# What does a DHHA1 domain-containing protein ask of a nanobody?

Target, a DHHA1 domain-containing protein from Eubacteriales (possibly a single domain): MALLAVKFNDKINLVFACSKNLKDINMGVLLKDAINLIDGKGGGSKVLAQGGGKNNGNLEATLDYAFMKIEKTL

Starting nanobody: QVQLVESGGGLVQAGGSLRLSCAASGFTGPIVHMYWYRQAPGKEREWVAAIYGSDGTPRYADSVKGRFTISRDNAKNTVYLQMNSLKPEDTAVYYCNVNVRYSADRYRNYWGQGTQVTVSA

Predicted complex (target, then binder):
Amino acid sequence: MALLAVKFNDKINLVFACSKNLKDINMGVLLKDAINLIDGKGGGSKVLAQGGGKNNGNLEATLDYAFMKIEKTL
Amino acid sequence: QVQLVESGGGLVQAGGSLRLSCAASGFTGPIVHMYWYRQAPGKEREWVAAIYGSDGTPRYADSVKGRFTISRDNAKNTVYLQMNSLKPEDTAVYYCNVNVRYSADRYRNYWGQGTQVTVSA
């Protein structure tokens, strides 16, 4: 499972990916929920999602939120 | 129009305590998440604590775990940061930030103006 972020200039890009074996997790849903914290948009499949938003200072909190949601699901 | 007002900062000796408040007003939808950040002179702003969602799950940066406690009062739309065992390294301007949902798929982040915390040795 990977929750990746790239900062460049005033933007943040997120990529969330997981194995098909993690059937209780949907990366598209998780990313759509989390991307709002960086004033962004995105989506994807159950196993791969991506999106982009603003470098508004919330990156660390956005990733922590995504981890917390995964922890509560497992 | 949304306003965030931080208060409770000040000068305190190392080992002391302060309680910060951030009152939010003027928003048109529910506050989803609430945060505290801080910025020391010459440094980037860093995340300190979060309280997530309707269940109120608190999360903390490693540097403040066990010393700081975040809480929220939904009736007052206010987030608090109880800061105990303060260290000179905690000296910074502290900012609150809120994530507000104002329509089904529309969110916005708002920042306060900051409150100064100074911890003397």

The site includes a helical face of the target running from Glu60 to Lys72, the loop before it (Asn56 to Asn58), and a neighbouring patch at Asn36, Leu37 and Asp39. Residues are numbered sequentially along each chain, not by an antibody scheme.

All structures and binding changes here are computed predictions, not measurements. Each variant makes one swap in the incumbent, the best binder so far.

## 1. Asn109Thr

In the binder's CDR3, Asn109 hydrogen-bonds to target Asp39 and the backbone of target Leu37. If Asn109Thr is the only difference, does binding remain the same?

No, predicted binding increases, and the swap is kept. Threonine gives up Leu37 but bonds to target Asp39 through backbone and side chain, and it also bonds to and rests against target Asn56. Its compact, polar shape seems suited to bridging these loops.

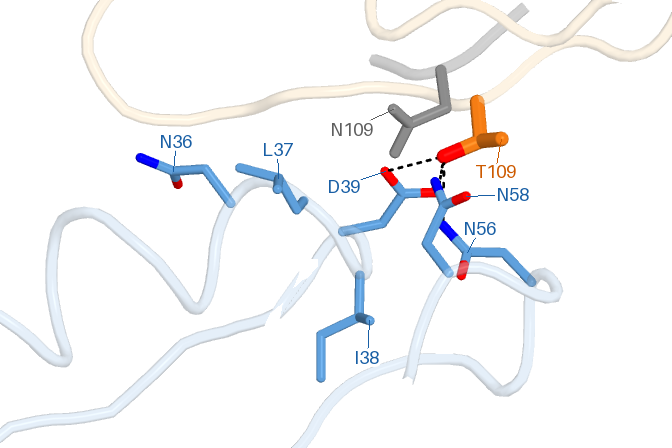
Asn109Thr, with the old side chain in gray, the new one in orange, and target residues including Leu37, Asp39 and Asn56 in blue. Only one of the repeated predictions is pictured each time, with dashes for its possible hydrogen bonds; only those that persist from model to model count as bonds in the text.

## 2. Tyr107Trp

Binder Tyr107, also in CDR3, lies against target Asn36. Should I expect Tyr107Trp to boost binding?

Yes, a boost is predicted, and this variant becomes the incumbent. Tryptophan lies against the same residue, and its broader ring may cover it better. The gain comes even though binder Arg108 now sits near the target's similarly charged Lys54.

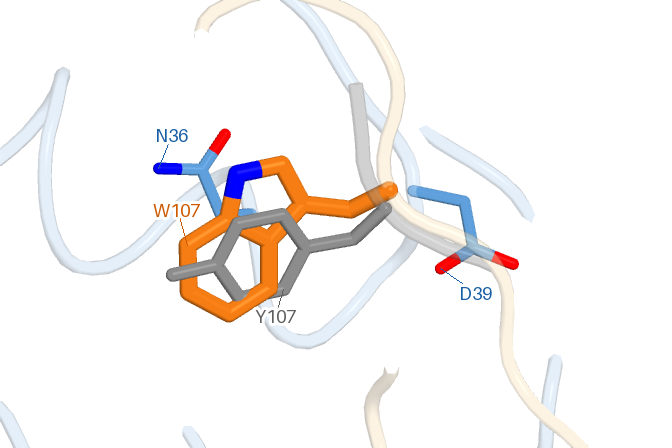
Tyr107Trp beside target Asn36 and Asp39.

## 3. Tyr52Asp

The binder's CDR2 residue Tyr52 hydrogen-bonds to the target's Asp64 and Ala61 backbone, while leaning on its Tyr65 and Met68. Does the Tyr52Asp variant hold on as well as before?

No, it is predicted to hold on far less well, so the incumbent stays. No reliable bound arrangement emerges. Aspartate lacks the ring and its reach, and probably brings a negative charge near target Asp64.

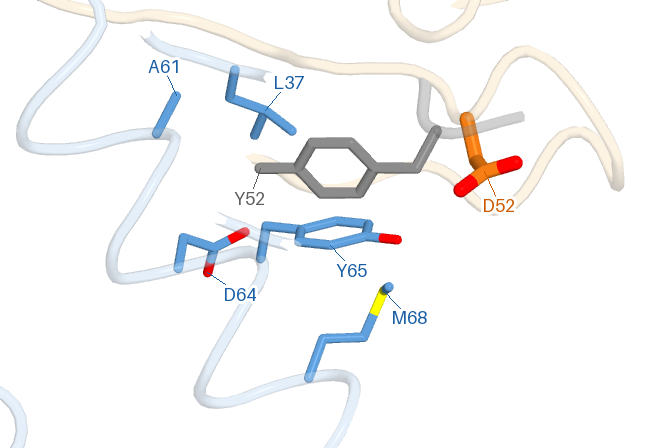
Tyr52Asp laid onto the incumbent's pose, with target Ala61, Asp64, Tyr65 and Met68.

## 4. His33Tyr

His33, in the binder's CDR1, nestles against target Leu37 and Tyr65. How does binding shift, if at all, with His33Tyr?

Predicted binding shifts sharply downward, and histidine stays. The variant cannot be placed on the target with confidence. The larger ring may not fit, though there are no contacts to confirm this.

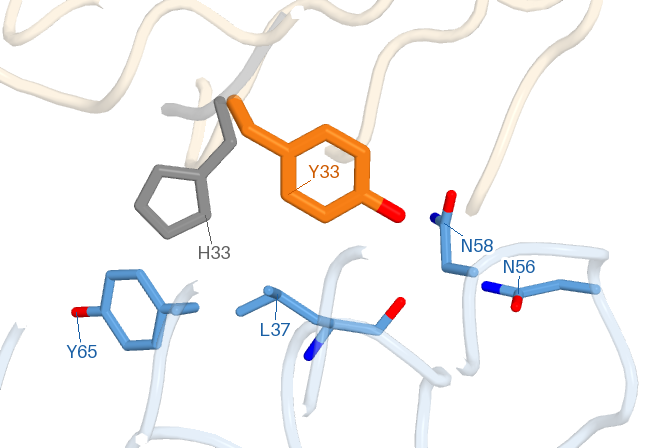
His33Tyr overlaid on the incumbent's pose, with target Leu37, Asn56, Asn58 and Tyr65.

## 5. Thr109Gln

Binder Thr109 links target Asp39 and Asn56. What change in predicted affinity results from Thr109Gln?

Predicted affinity falls steeply, and the swap is dropped. Glutamine bonds to target Asn56 and Asn58 but lets go of Asp39. Nearby, binder Asn97 loses its bond to target Asn58, and binder Asn99 its bond to the target's Leu37 backbone. The longer side chain appears to unsettle CDR3.

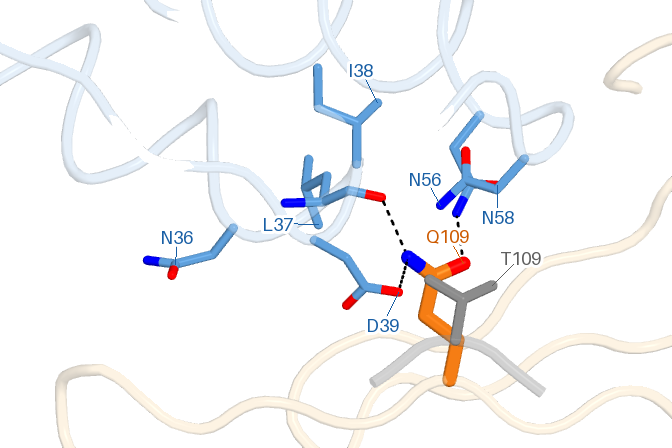
Thr109Gln among target Leu37, Asp39, Asn56 and Asn58.

## 6. Arg108Ala

Binder Arg108, in CDR3, holds its positive charge close to target Lys54. With Arg108Ala as the only difference, would binding remain the same?

Yes, predicted binding is about the same, and the incumbent keeps arginine. The like charges no longer meet, the alanine backbone bonds to target Asp39, and binder Trp111 touches target Gly57. These changes look helpful, so the contacts leave the flat result unexplained.

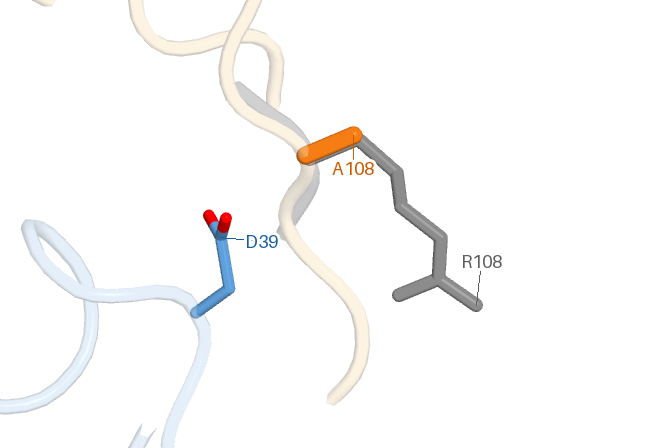
Arg108Ala next to target Asp39.

## 7. Asn99Ile

The binder's Asn99, in CDR3, hydrogen-bonds to the backbone of target Leu37. Should I expect Asn99Ile to strengthen binding?

No, expect a large decline, so asparagine stays. Isoleucine presses against Leu37 but cannot supply that bond. Although some contacts appear elsewhere, binder Asn97 loses its bond to target Asn58, and binder Thr109 its backbone bond to target Asp39. Extra packing seems a poor substitute for this polar network.

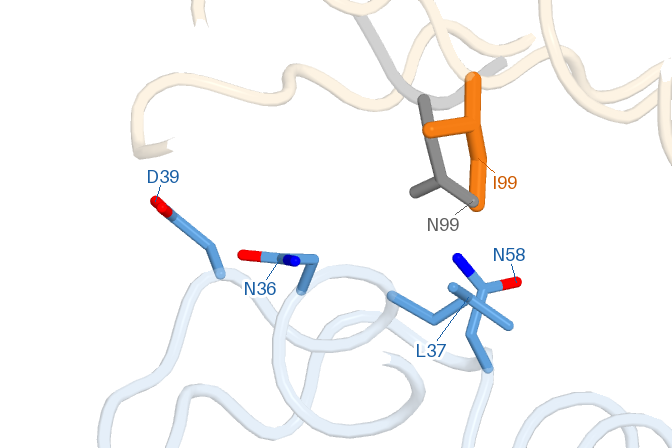
Asn99Ile with target Asn36, Leu37, Asp39 and Asn58.

## 8. Arg59His

Arg59, in the binder's CDR2, forms salt bridges with target Asp64 and Glu71 and lies along target Asp64 and Met68. Does the Arg59His variant grip the target as well as before?

No, its modelled grip is weaker, and it is set aside. Histidine preserves the packing and hydrogen-bonds to target Asp64, but the salt bridges vanish. Being shorter and mostly neutral, it probably cannot serve this acidic stretch of helix as well.

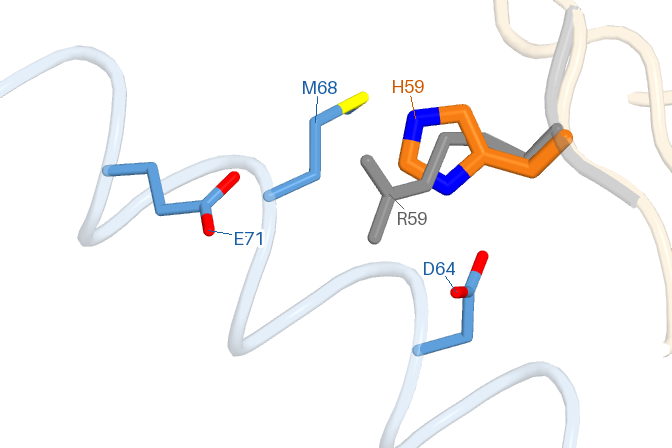
Arg59His facing target Asp64, Met68 and Glu71.

## 9. Thr109Met

Binder Thr109 still bonds to target Asp39 and Asn56. Can you tell me how binding shifts, if at all, with Thr109Met?

It shifts far downward in the prediction, and threonine remains. Methionine touches target Asn56 and Asn58 without hydrogen bonding, and binder Asn97 and Asn99 lose their bonds to the target. Glutamine disrupts those same neighbours, suggesting that a long side chain fits poorly here whether polar or greasy.

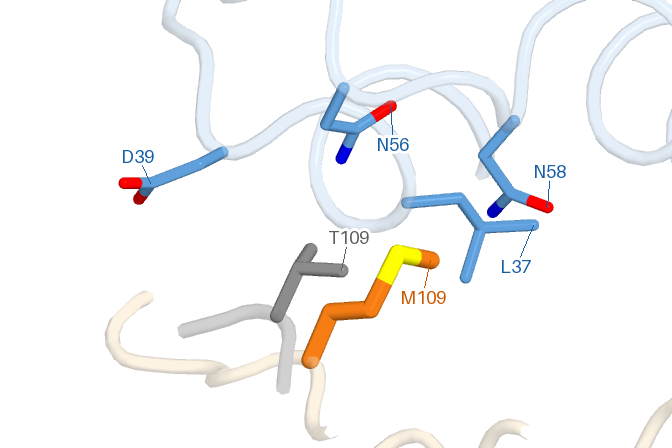
Thr109Met near target Leu37, Asp39, Asn56 and Asn58.

## 10. Asp55Glu

Binder Asp55, in CDR2, pairs with target Lys72 in the starting design but has no consistent target contact in the incumbent. What happens to predicted affinity with Asp55Glu?

Predicted affinity rises, and the swap is carried forward. Glutamate keeps the negative charge on a longer side chain, yet it also finds no lasting partner on the target. The contacts do not explain this gain.

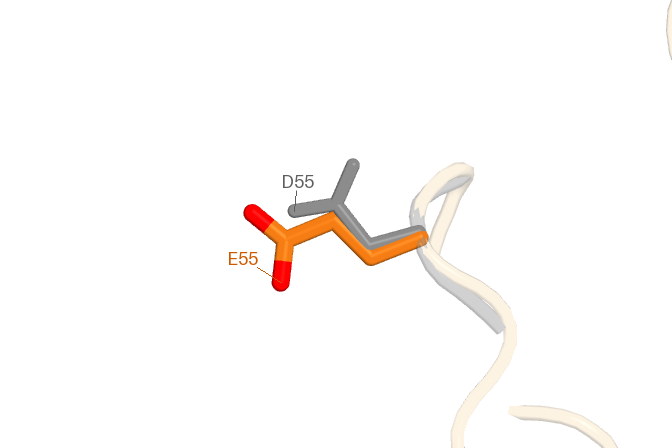
Asp55Glu, with no target residue close enough to be drawn.

## 11. Arg59Asn

Binder Arg59 continues to bridge target Asp64 and Glu71 across Met68. If Arg59Asn is the only change, does binding stay level?

No, computed binding decreases greatly, and the incumbent stands. Asparagine manages only a hydrogen bond to target Asp64, and binder Thr57 also parts from target Met68. Losing packing as well as charge may be why this costs more than histidine.

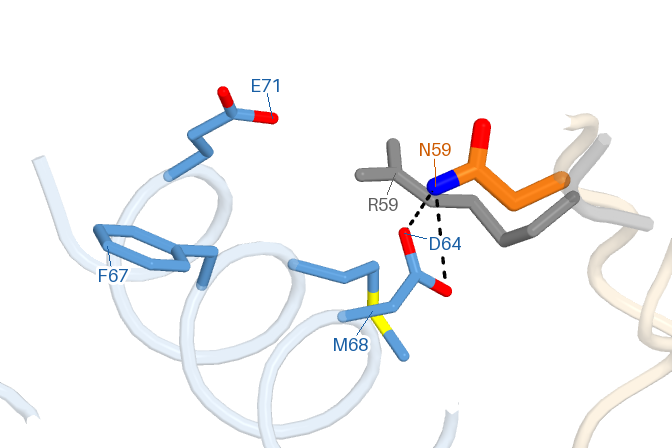
Arg59Asn with target Asp64, Phe67, Met68 and Glu71.

## 12. Tyr52Arg

Binder Tyr52 bonds to target Ala61 and Asp64, with its ring against target Tyr65 and Met68. Should I expect a boost from Tyr52Arg?

No, expect a steep decline, and tyrosine is retained. The prediction yields no trustworthy complex. A positive charge might seem to suit target Asp64, but flexible arginine apparently cannot replace a rigid ring tipped with a hydroxyl.

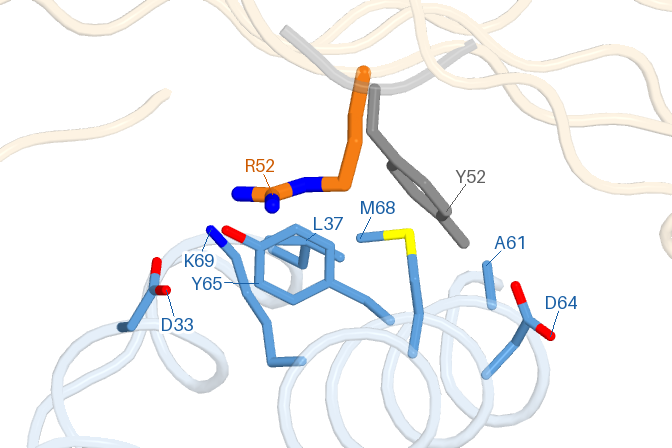
Tyr52Arg laid onto the incumbent's pose, with target residues including Asp64, Tyr65, Met68 and Lys69.

## 13. Asn99Ile

The incumbent now carries Glu55, and its Asn99 still bonds to the target's Leu37 backbone. In this setting, does the Asn99Ile variant hold on as well as the incumbent?

No, its predicted hold is much weaker, and the swap is again discarded. Isoleucine trades the bond for packing on target Leu37, while binder Thr109 loses its hydrogen bonds to target Asp39. The repeat suggests that Asn99 helps position other parts of CDR3.

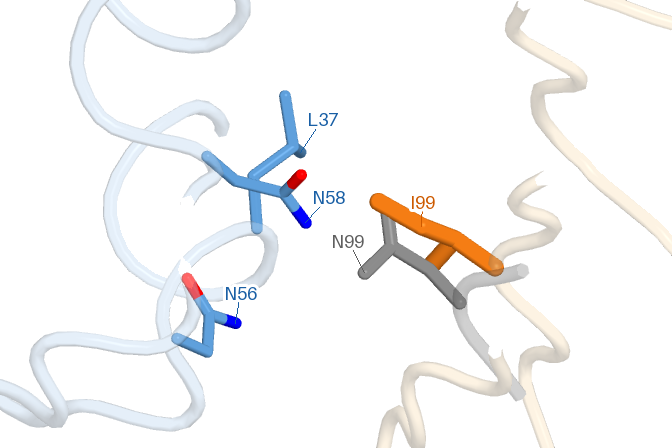
Asn99Ile beside target Leu37, Asn56 and Asn58.

## 14. Tyr52Val

Binder Tyr52 combines hydrogen bonds to target Ala61 and Asp64 with packing against target Tyr65 and Met68. Which way does binding shift, if at all, with Tyr52Val?

Modelled binding shifts heavily downward, leaving the incumbent in place. The variant has no dependable placement on the target. Valine is hydrophobic but probably too short, and it has no hydroxyl. Together with aspartate and arginine, it points to a need for tyrosine's mix of shape and bonding.

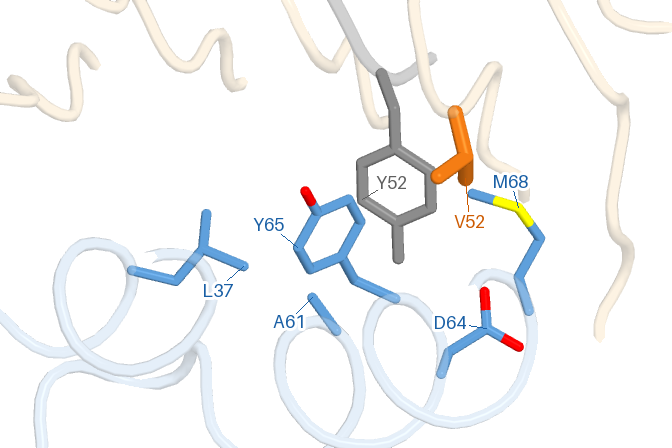
Tyr52Val overlaid on the incumbent's pose, with target Ala61, Asp64, Tyr65 and Met68.

## 15. Arg59Leu

Binder Arg59 offers charge to target Asp64 and Glu71 and packing to target Asp64 and Met68. How would you describe predicted affinity after Arg59Leu?

Predicted affinity falls a long way, so arginine stays. Leucine touches only target Asp64, and binder Tyr52 loses its bond to that residue. Every replacement tried here forfeits the salt bridges, which argues that arginine's length and charge matter.

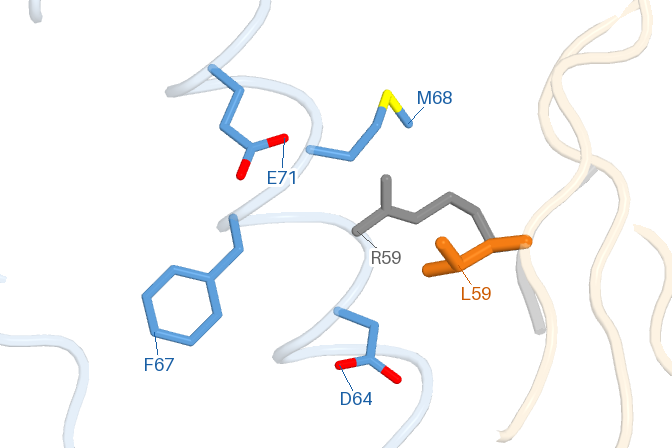
Arg59Leu facing target Asp64, Phe67, Met68 and Glu71.

## 16. Asn97Gly

Asn97, at the base of the binder's CDR3, hydrogen-bonds to target Asn58. If Asn97Gly were the only difference, would binding remain the same?

No, it is predicted to increase, and this variant takes over as incumbent. Glycine makes no stable target contact itself. However, binder Tyr35 now bonds to target Asn58, and binder Tyr37 settles against target Ala61 and bonds to its backbone. Removing the side chain plausibly lets these tyrosines meet the target more closely.

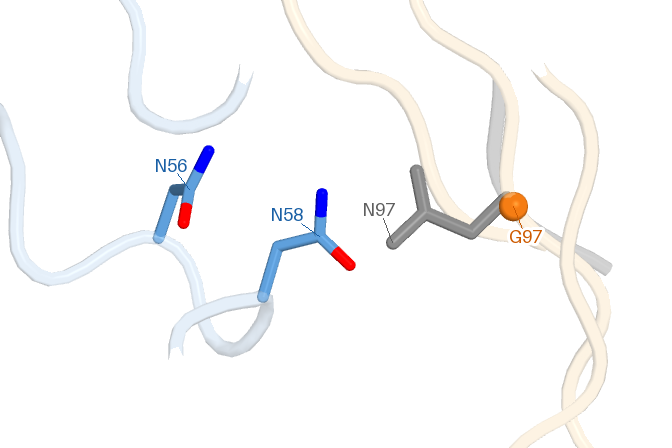
Asn97Gly near target Asn56 and Asn58.

## 17. Tyr35Phe

Binder Tyr35, in CDR1, bonds to target Asn58 and rests against target Asn58 and Ala61. Does the Tyr35Phe variant still hold onto the target as well?

No, it is predicted to hold far less well, and tyrosine stays. No convincing bound structure is found. Phenylalanine lacks only the hydroxyl, so that group seems important, probably through its bond to target Asn58.

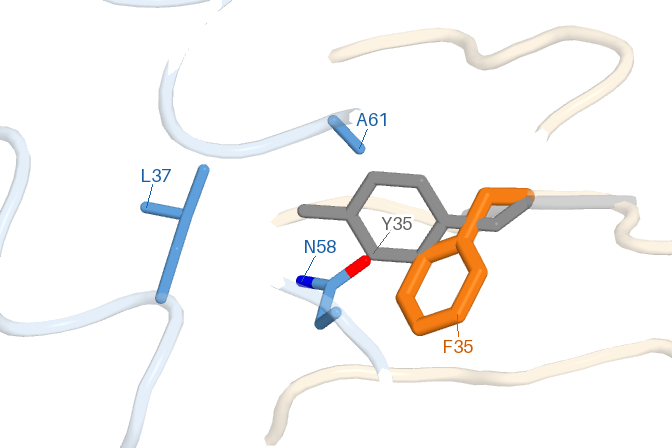
Tyr35Phe laid onto the incumbent's pose, with target Leu37, Asn58 and Ala61.

## Which design comes out best?

The best design carries Asp55Glu/Asn97Gly/Tyr107Trp/Asn109Thr. Its predicted binding is far better than the starting nanobody's, and its interface is modelled with confidence.

Final sequence: QVQLVESGGGLVQAGGSLRLSCAASGFTGPIVHMYWYRQAPGKEREWVAAIYGSEGTPRYADSVKGRFTISRDNAKNTVYLQMNSLKPEDTAVYYCGVNVRYSADRWRTYWGQGTQVTVSA

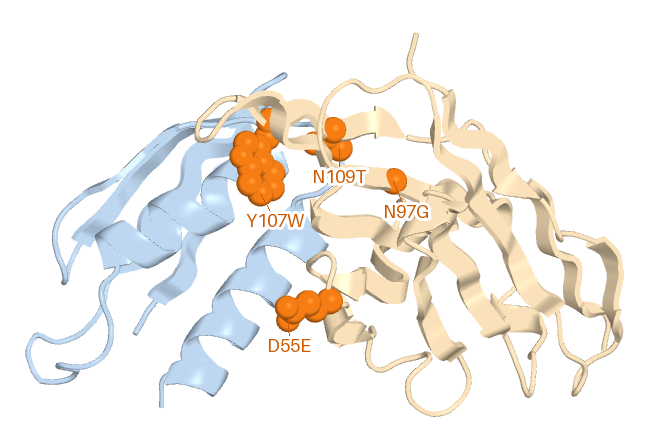
The whole final complex, with the target in pale blue, the binder in pale orange, and side chains that differ from the start as orange spheres.

## What does this target want from a binder?

Along the target's helix, the predictions favor binder Tyr52, for its ring and hydrogen bonds, and binder Arg59, whose long, positive side chain spans target Asp64 and Glu71. The binder's His33, Tyr37 and Trp47 add packing, although the last two are untested by swaps.

At the target's loops and Leu37, the predictions favor well-placed polar groups on the binder: compact threonine at 109, asparagine at 99, and a tyrosine hydroxyl at 35, with glycine at 97 apparently making room. They also prefer tryptophan at binder position 107 and, for unclear reasons, glutamate at 55, while 108 accepts arginine or alanine about equally.

In the binder, the predictions argue against replacing Tyr52, shortening and neutralizing Arg59, enlarging His33 to tyrosine, lengthening residue 109, or giving up the hydrogen bonds of Tyr35 and Asn99 for purely hydrophobic side chains.